# A nanobody against a PilZ domain-containing protein

The target, a PilZ domain-containing protein: MPPSHQPERRSQPRPAVQKNAFILVGDNTGIPCIVRNIHSGGAELNVAAETELPVRFLLHVPSDGLAYRIVVCWRKSERVGVEFKSSEPWQE

The starting nanobody, numbered sequentially along its chain: QVQLVESGGGLVQAEGSLRLSCLVSGDTSGAYSMGWYRQAPGKQREFVARIYMDTYIRYADSVRGRFTISKDNSKKTLYLQMGSLQPEDTAVYYCRLGVRRAYWGQGTQVTVSS

In silico complex, binder last:
Amino acid sequence: MPPSHQPERRSQPRPAVQKNAFILVGDNTGIPCIVRNIHSGGAELNVAAETELPVRFLLHVPSDGLAYRIVVCWRKSERVGVEFKSSEPWQE
Amino acid sequence: QVQLVESGGGLVQAEGSLRLSCLVSGDTSGAYSMGWYRQAPGKQREFVARIYMDTYIRYADSVRGRFTISKDNSKKTLYLQMGSLQPEDTAVYYCRLGVRRAYWGQGTQVTVSS
Repeated sequence: MPPSHQPERRSQPRPAVQKNAFILVGDNTGIPCIVRNIHSGGAELNVAAETELPVRFLLHVPSDGLAYRIVVCWRKSERVGVEFKSSEPWQE
Repeated sequence: QVQLVESGGGLVQAEGSLRLSCLVSGDTSGAYSMGWYRQAPGKQREFVARIYMDTYIRYADSVRGRFTISKDNSKKTLYLQMGSLQPEDTAVYYCRLGVRRAYWGQGTQVTVSS
């Protein structure tokens, strides 16, 4: 229960913002995904369950204006946990 | 081999509208992005609008609210609907497919008179 001394504070955190993103393969091919639960060191991605993924890939997140170099940490069907190794600005 | 052909450019009065088309030929299955760029006289080519995998659209600030990008996959055609045109929109408009190895069309001239 939230503290009684903060009646105007909401007891639930704001929902995580979901971001459209793309796993880049080759020069011009992408795999769509959704970025969830992003934090400074990594994120959870939603990707079609049948999609094969390499252990390392580039993830373009257009709303961030960045591409992240990714290492896959775990996968459970459509959910993929990743670690960000680096990021670079995305050139439009 | 991918080939892009723009059409629909022309002369239009300020506040007018114009629709550009880009016909795509060749194998584009899984293509990551398609978009429109423009180059005004004496300026560098600049980003106008881009669609990523049919799911995410971005616009340059200067055209947001006035231009709409769309595509018709059955016709293999990318569109740019341009409204509320102003003289500063005068440029050669180019269709682009891809990011790292980009394919470009020849361009189509859009001229907006006052």

All structures and binding outcomes here are computed estimates, untested by experiment.

## A31I + M53G

Following A31I + M53G, the complex is predicted to be far more stable, and this candidate becomes the running best. In CDR1, isoleucine rests against target N28, which alanine only grazes. In CDR2, glycine gives up methionine's packing against target F22 and G30, while binder T55 gains a hydrogen bond to target N20. Shedding bulk may let CDR2 settle better, though either swap could contribute.

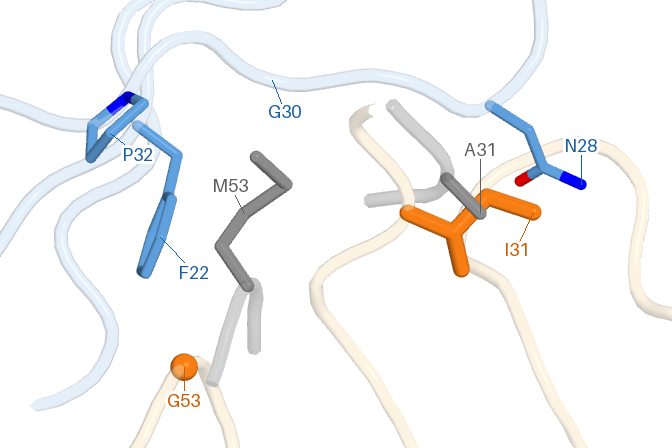
M53G and A31I near target F22, N28, G30 and P32, with old side chains gray, new ones orange and target residues blue. These views use one predicted model apiece and draw its polar contacts as dashes; the text follows the consensus of the predictions, so the two can differ.

## Y52L + V99T

Carrying Y52L + V99T, the nanobody is expected to bind more weakly than the running best. In CDR2, leucine reaches target F22 but loses tyrosine's contact with H60 and hydrogen bond to E92. In CDR3, threonine adds hydrogen bonds to target D27 and N28, yet the pair still falls short.

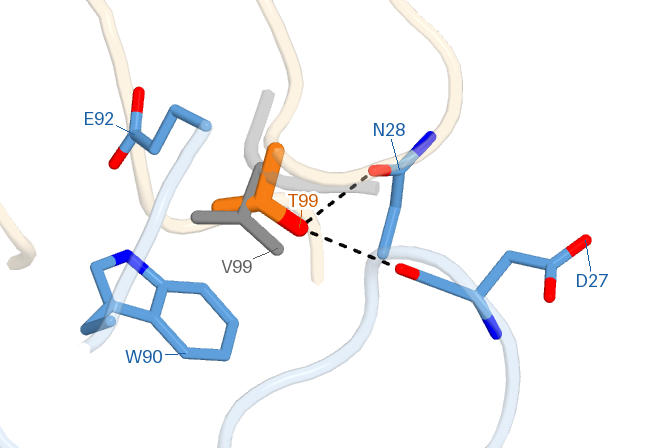
V99T beside target D27, N28, W90 and E92.

## G30E + Y52F

If the binder acquires G30E + Y52F, the modeled complex becomes far less stable. The CDR1 glutamate engages target T29, replacing a backbone hydrogen bond to target G30. Phenylalanine packs among target F22, H60, P62 and W90, but lacks the hydroxyl that bonds to E92. Either lost bond might matter.

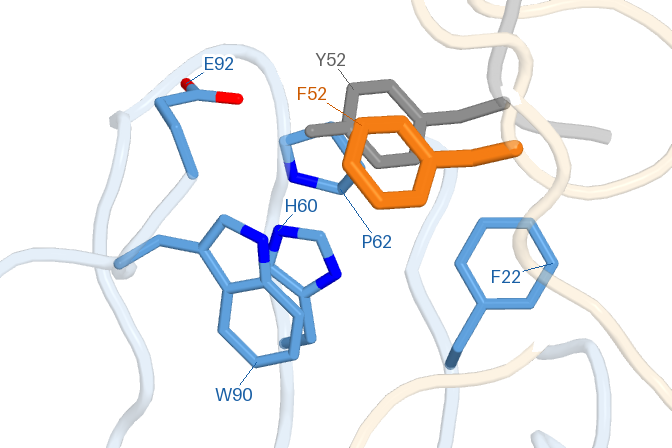
Y52F among target F22, H60, P62, W90 and E92.

## T55Q + R101G

With T55Q + R101G, predicted affinity is roughly retained, and the running best stands. In CDR2, glutamine loses threonine's hydrogen bond to target N20. In CDR3, glycine trades a salt bridge with target D27 for a backbone hydrogen bond and keeps the backbone link to N28. This suggests that position 101 works largely through its main chain.

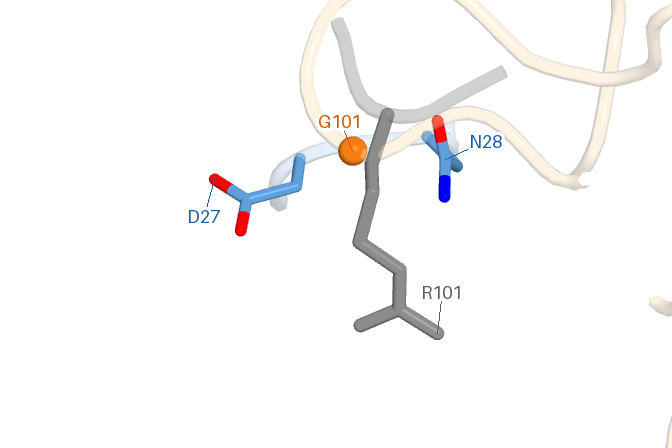
R101G beside target D27 and N28.

## G30S

Following G30S, the complex is predicted to be less stable. The binder's backbone hydrogen bonding shifts from target G30 to T29. Binder Y32 gains a hold on target N28, but I31 loses its own, and binder T55 releases target N20. Serine allows fewer backbone shapes than glycine, which may explain the wider rearrangement.

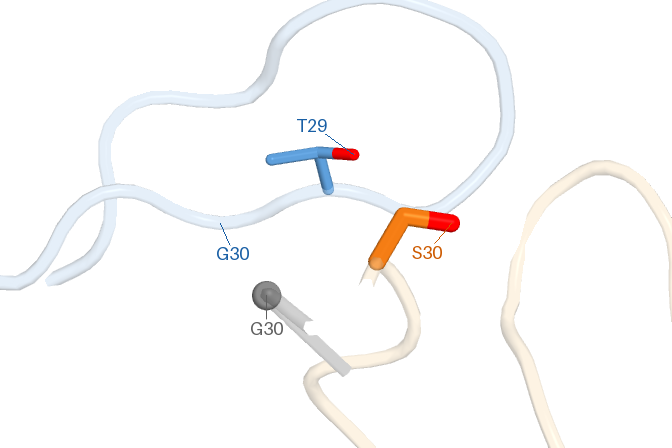
Binder G30S beside target T29 and G30.

## Y56E + R96K

Carrying Y56E + R96K, the nanobody is expected to bind more strongly and becomes the running best. In CDR2, tyrosine lies against target P62 and S63, whereas glutamate keeps P62 and hydrogen-bonds to N20, whose amide is a natural partner for a carboxylate. In CDR3, arginine only brushes target E92 and lysine makes no lasting contact. The contacts point toward position 56, although this candidate cannot separate the swaps.

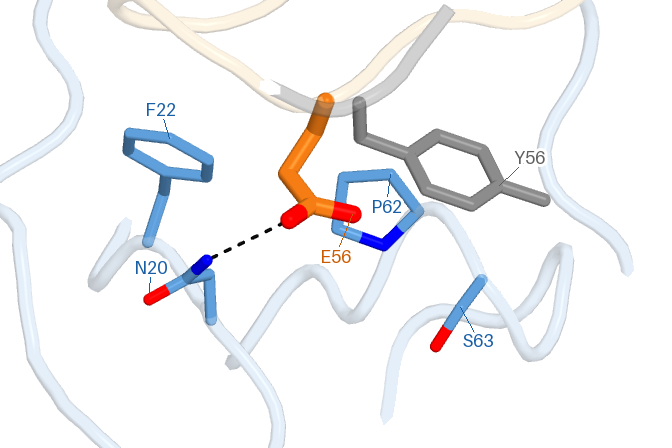
Y56E near target N20, F22, P62 and S63.

## I31L + Y52H

If the binder acquires I31L + Y52H, the complex is predicted to be far less stable. Beforehand, binder I31 only grazes target N28, while binder Y52 nestles among target F22, H60, P62 and W90 and hydrogen-bonds to W90 and E92. Disturbing that network is a plausible cause, but the candidate cannot be placed reliably, so its contacts are unknown.

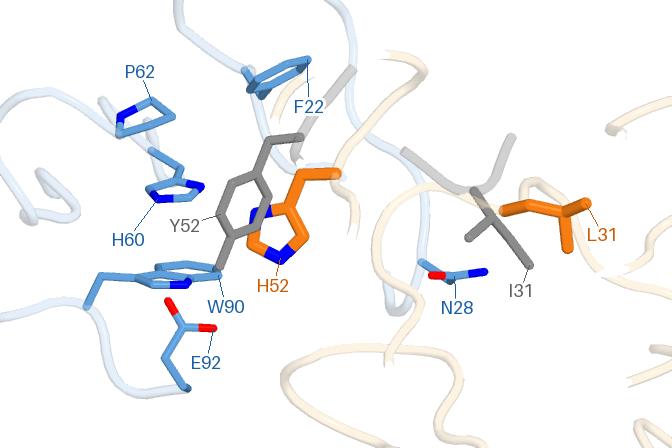
Y52H and I31L with target F22, N28, H60, P62, W90 and E92.

## G30S alongside E56 and K96

With G30S on the present running best, predicted affinity improves, and the swap is carried forward. Here glycine already makes a backbone hydrogen bond to target T29, and serine preserves it, while binder E56 gains packing against target F22. The swap that hurt earlier may now suit a loop already in the matching position.

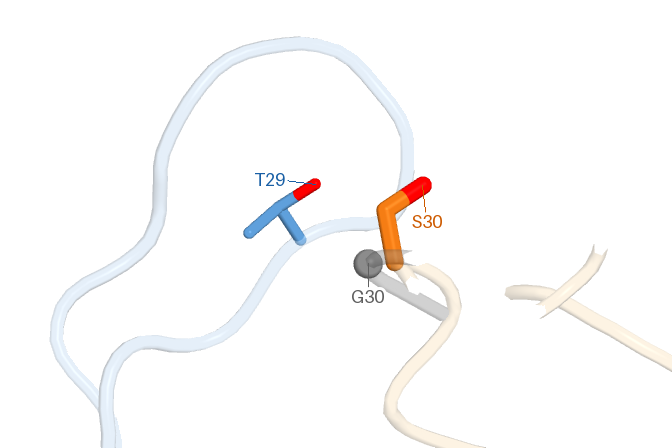
Binder G30S beside target T29.

## D54N + E56Y

Following D54N + E56Y, the modeled complex is far less stable. Position 54 in CDR2 has no persistent target contact as either residue. Tyrosine at 56 returns to target P62 and S63, abandoning N20 and F22, which seems the likelier source of the loss.

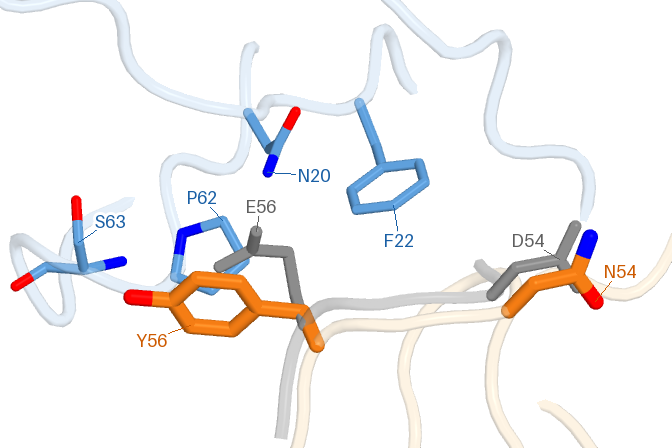
E56Y and D54N with target N20, F22, P62 and S63.

## E56Y

Carrying E56Y alone, the nanobody is expected to bind far more weakly than the running best. The hydrogen bond to target N20 and the packing against F22 disappear again, and binder I31 slips off target N28. This swap is therefore sufficient for a large loss, probably because a ring against target P62 and S63 cannot replace glutamate's polar anchor.

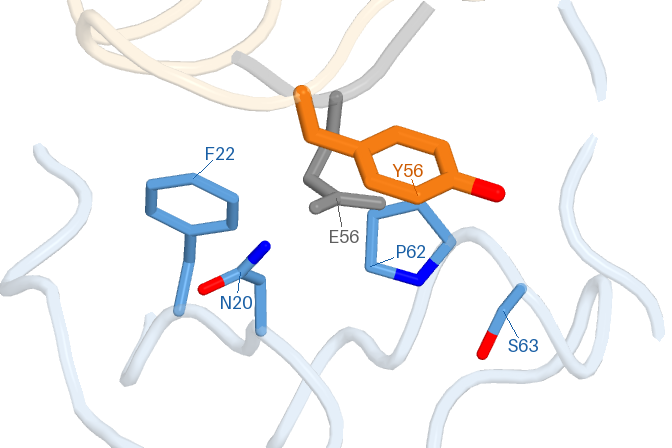
E56Y near target N20, F22, P62 and S63.

## G53T

If the binder acquires G53T, the computed complex becomes far less stable. Threonine presses against target F22, which glycine hardly reaches, but binder S30, I31 and Y52 lose interactions with target T29, N28 and W90, respectively. A branched side chain here seems to displace the surrounding loops.

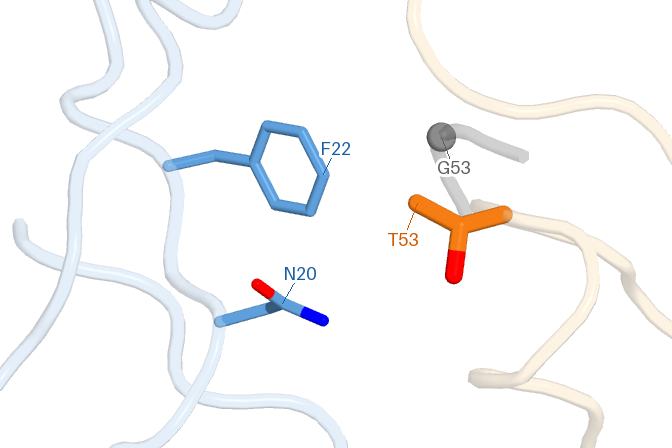
G53T near target N20 and F22, with the old binder superimposed on the new pose.

## Y103R

With Y103R, predicted affinity is diminished versus the running best. This CDR3 tyrosine only skims target N28, and arginine finds no stable partner. Binder R101 gains a salt bridge to target D27, while binder I31 and E56 lose packing against target N28 and F22. The contacts at 103 itself do little to explain the result.

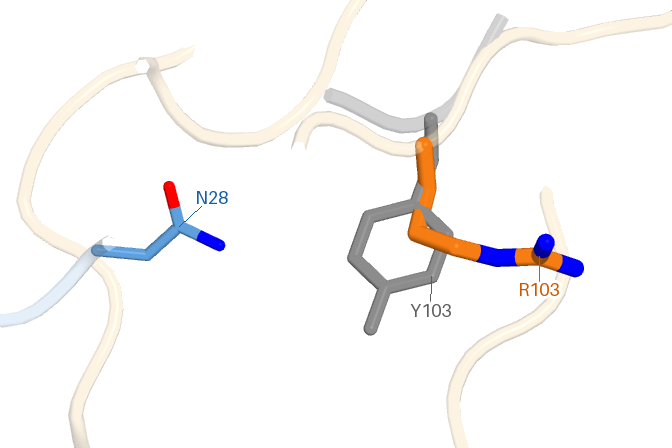
Y103R beside target N28.

## Y52R

Following Y52R, the complex is predicted to be far less stable. No dependable binding arrangement emerges, so arginine's contacts cannot be described. A flexible, charged chain presumably substitutes poorly for a ring that fits among target F22, H60, P62 and W90, even with the acidic E92 nearby.

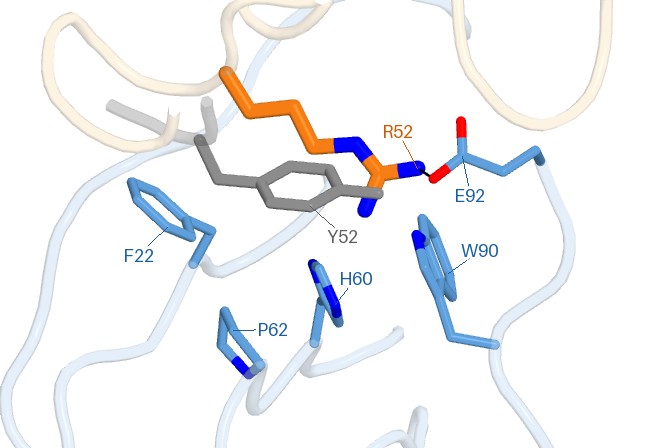
Y52R with target F22, H60, P62, W90 and E92.

## G53M

Carrying G53M, which restores the starting residue, the nanobody is expected to bind far more weakly. Methionine regains its packing against target F22 and G30, but binder S30 and I31 lose their holds on target T29 and N28, as they do with threonine. Together, the two swaps suggest that this position needs glycine's small size or backbone freedom.

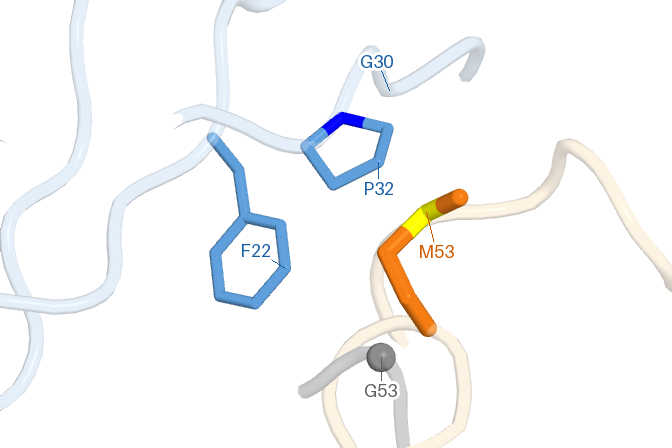
G53M near target F22, G30 and P32.

## T55S + E56Y

If the binder acquires T55S + E56Y, the modeled complex becomes far less stable. Serine gives up only a glancing contact with target N20. Tyrosine now hydrogen-bonds to the backbone of target S63, but this apparently does not repay the loss of glutamate's contacts with N20 and F22.

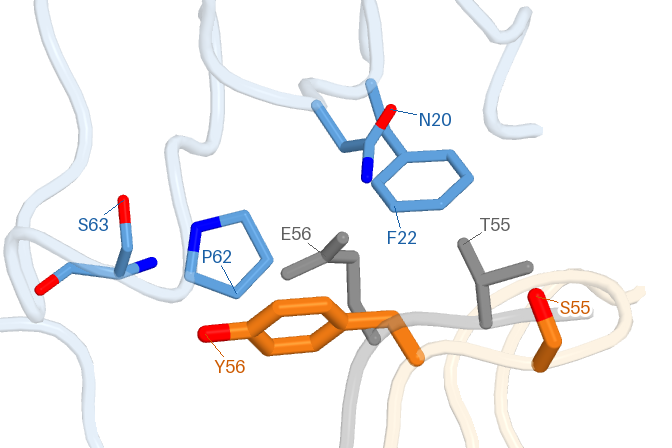
E56Y and T55S with target N20, F22, P62 and S63.

## R58M + V99S

With R58M + V99S, predicted affinity falls below that of the running best. In CDR2, methionine still touches target P62 but loses arginine's hydrogen bond to that backbone and its salt bridge to E92. Binder framework residues Y37 and F47 also let go of target E92. Serine preserves valine's contacts with target N28 and W90, so R58M is the likelier cause, though it is not tested alone.

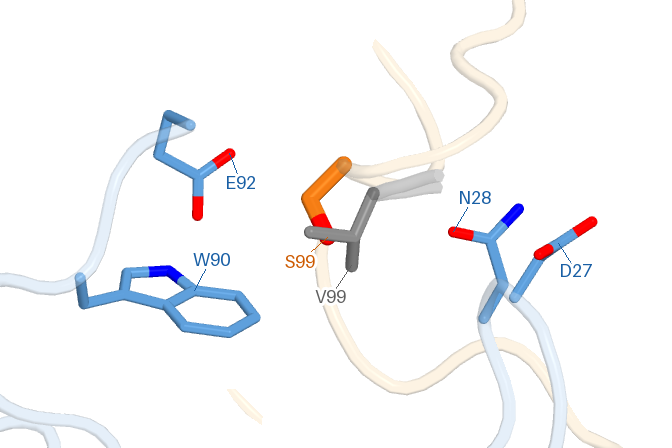
V99S beside target D27, N28, W90 and E92.

## The final design: G30S + A31I + M53G + Y56E + R96K

The best design overall, predicted to bind far better than the start and with a confidently modeled interface, is: QVQLVESGGGLVQAEGSLRLSCLVSGDTSSIYSMGWYRQAPGKQREFVARIYGDTEIRYADSVRGRFTISKDNSKKTLYLQMGSLQPEDTAVYYCKLGVRRAYWGQGTQVTVSS

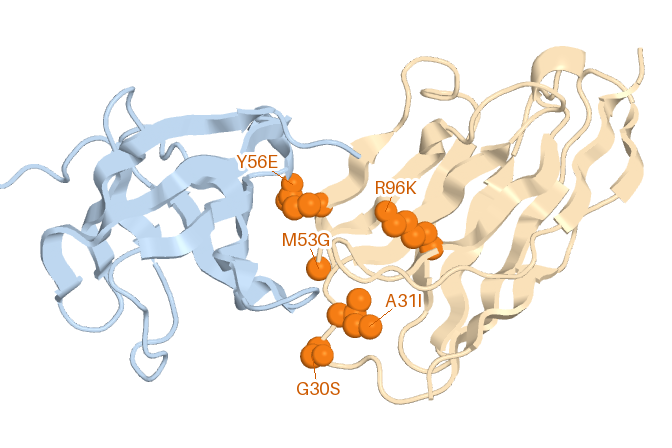
The final complex, with the target pale blue, the binder pale orange and side chains that differ from the start as orange spheres.

## What this target wants from a binder

In CDR2, the predictions favor glycine at 53, leaving room beside target F22, and glutamate at 56, bonding to target N20. They favor tyrosine at 52, whose ring packs among target F22, H60, P62 and W90 while the residue hydrogen-bonds to W90 and E92. Less directly, they support arginine at 58 as a partner for target E92.

CDR1 and CDR3 hold target D27 through T29 largely by backbone hydrogen bonds, with binder I31 against target N28 and the aromatic Y32 against target F22 and L24. Serine at binder position 30 is favored only once E56 and K96 are present.

The predictions disfavor threonine or methionine at 53, tyrosine at 56, and arginine at 52 or 103. Every candidate that replaces binder Y52 fares worse, and added local packing is best avoided when it displaces neighboring contacts.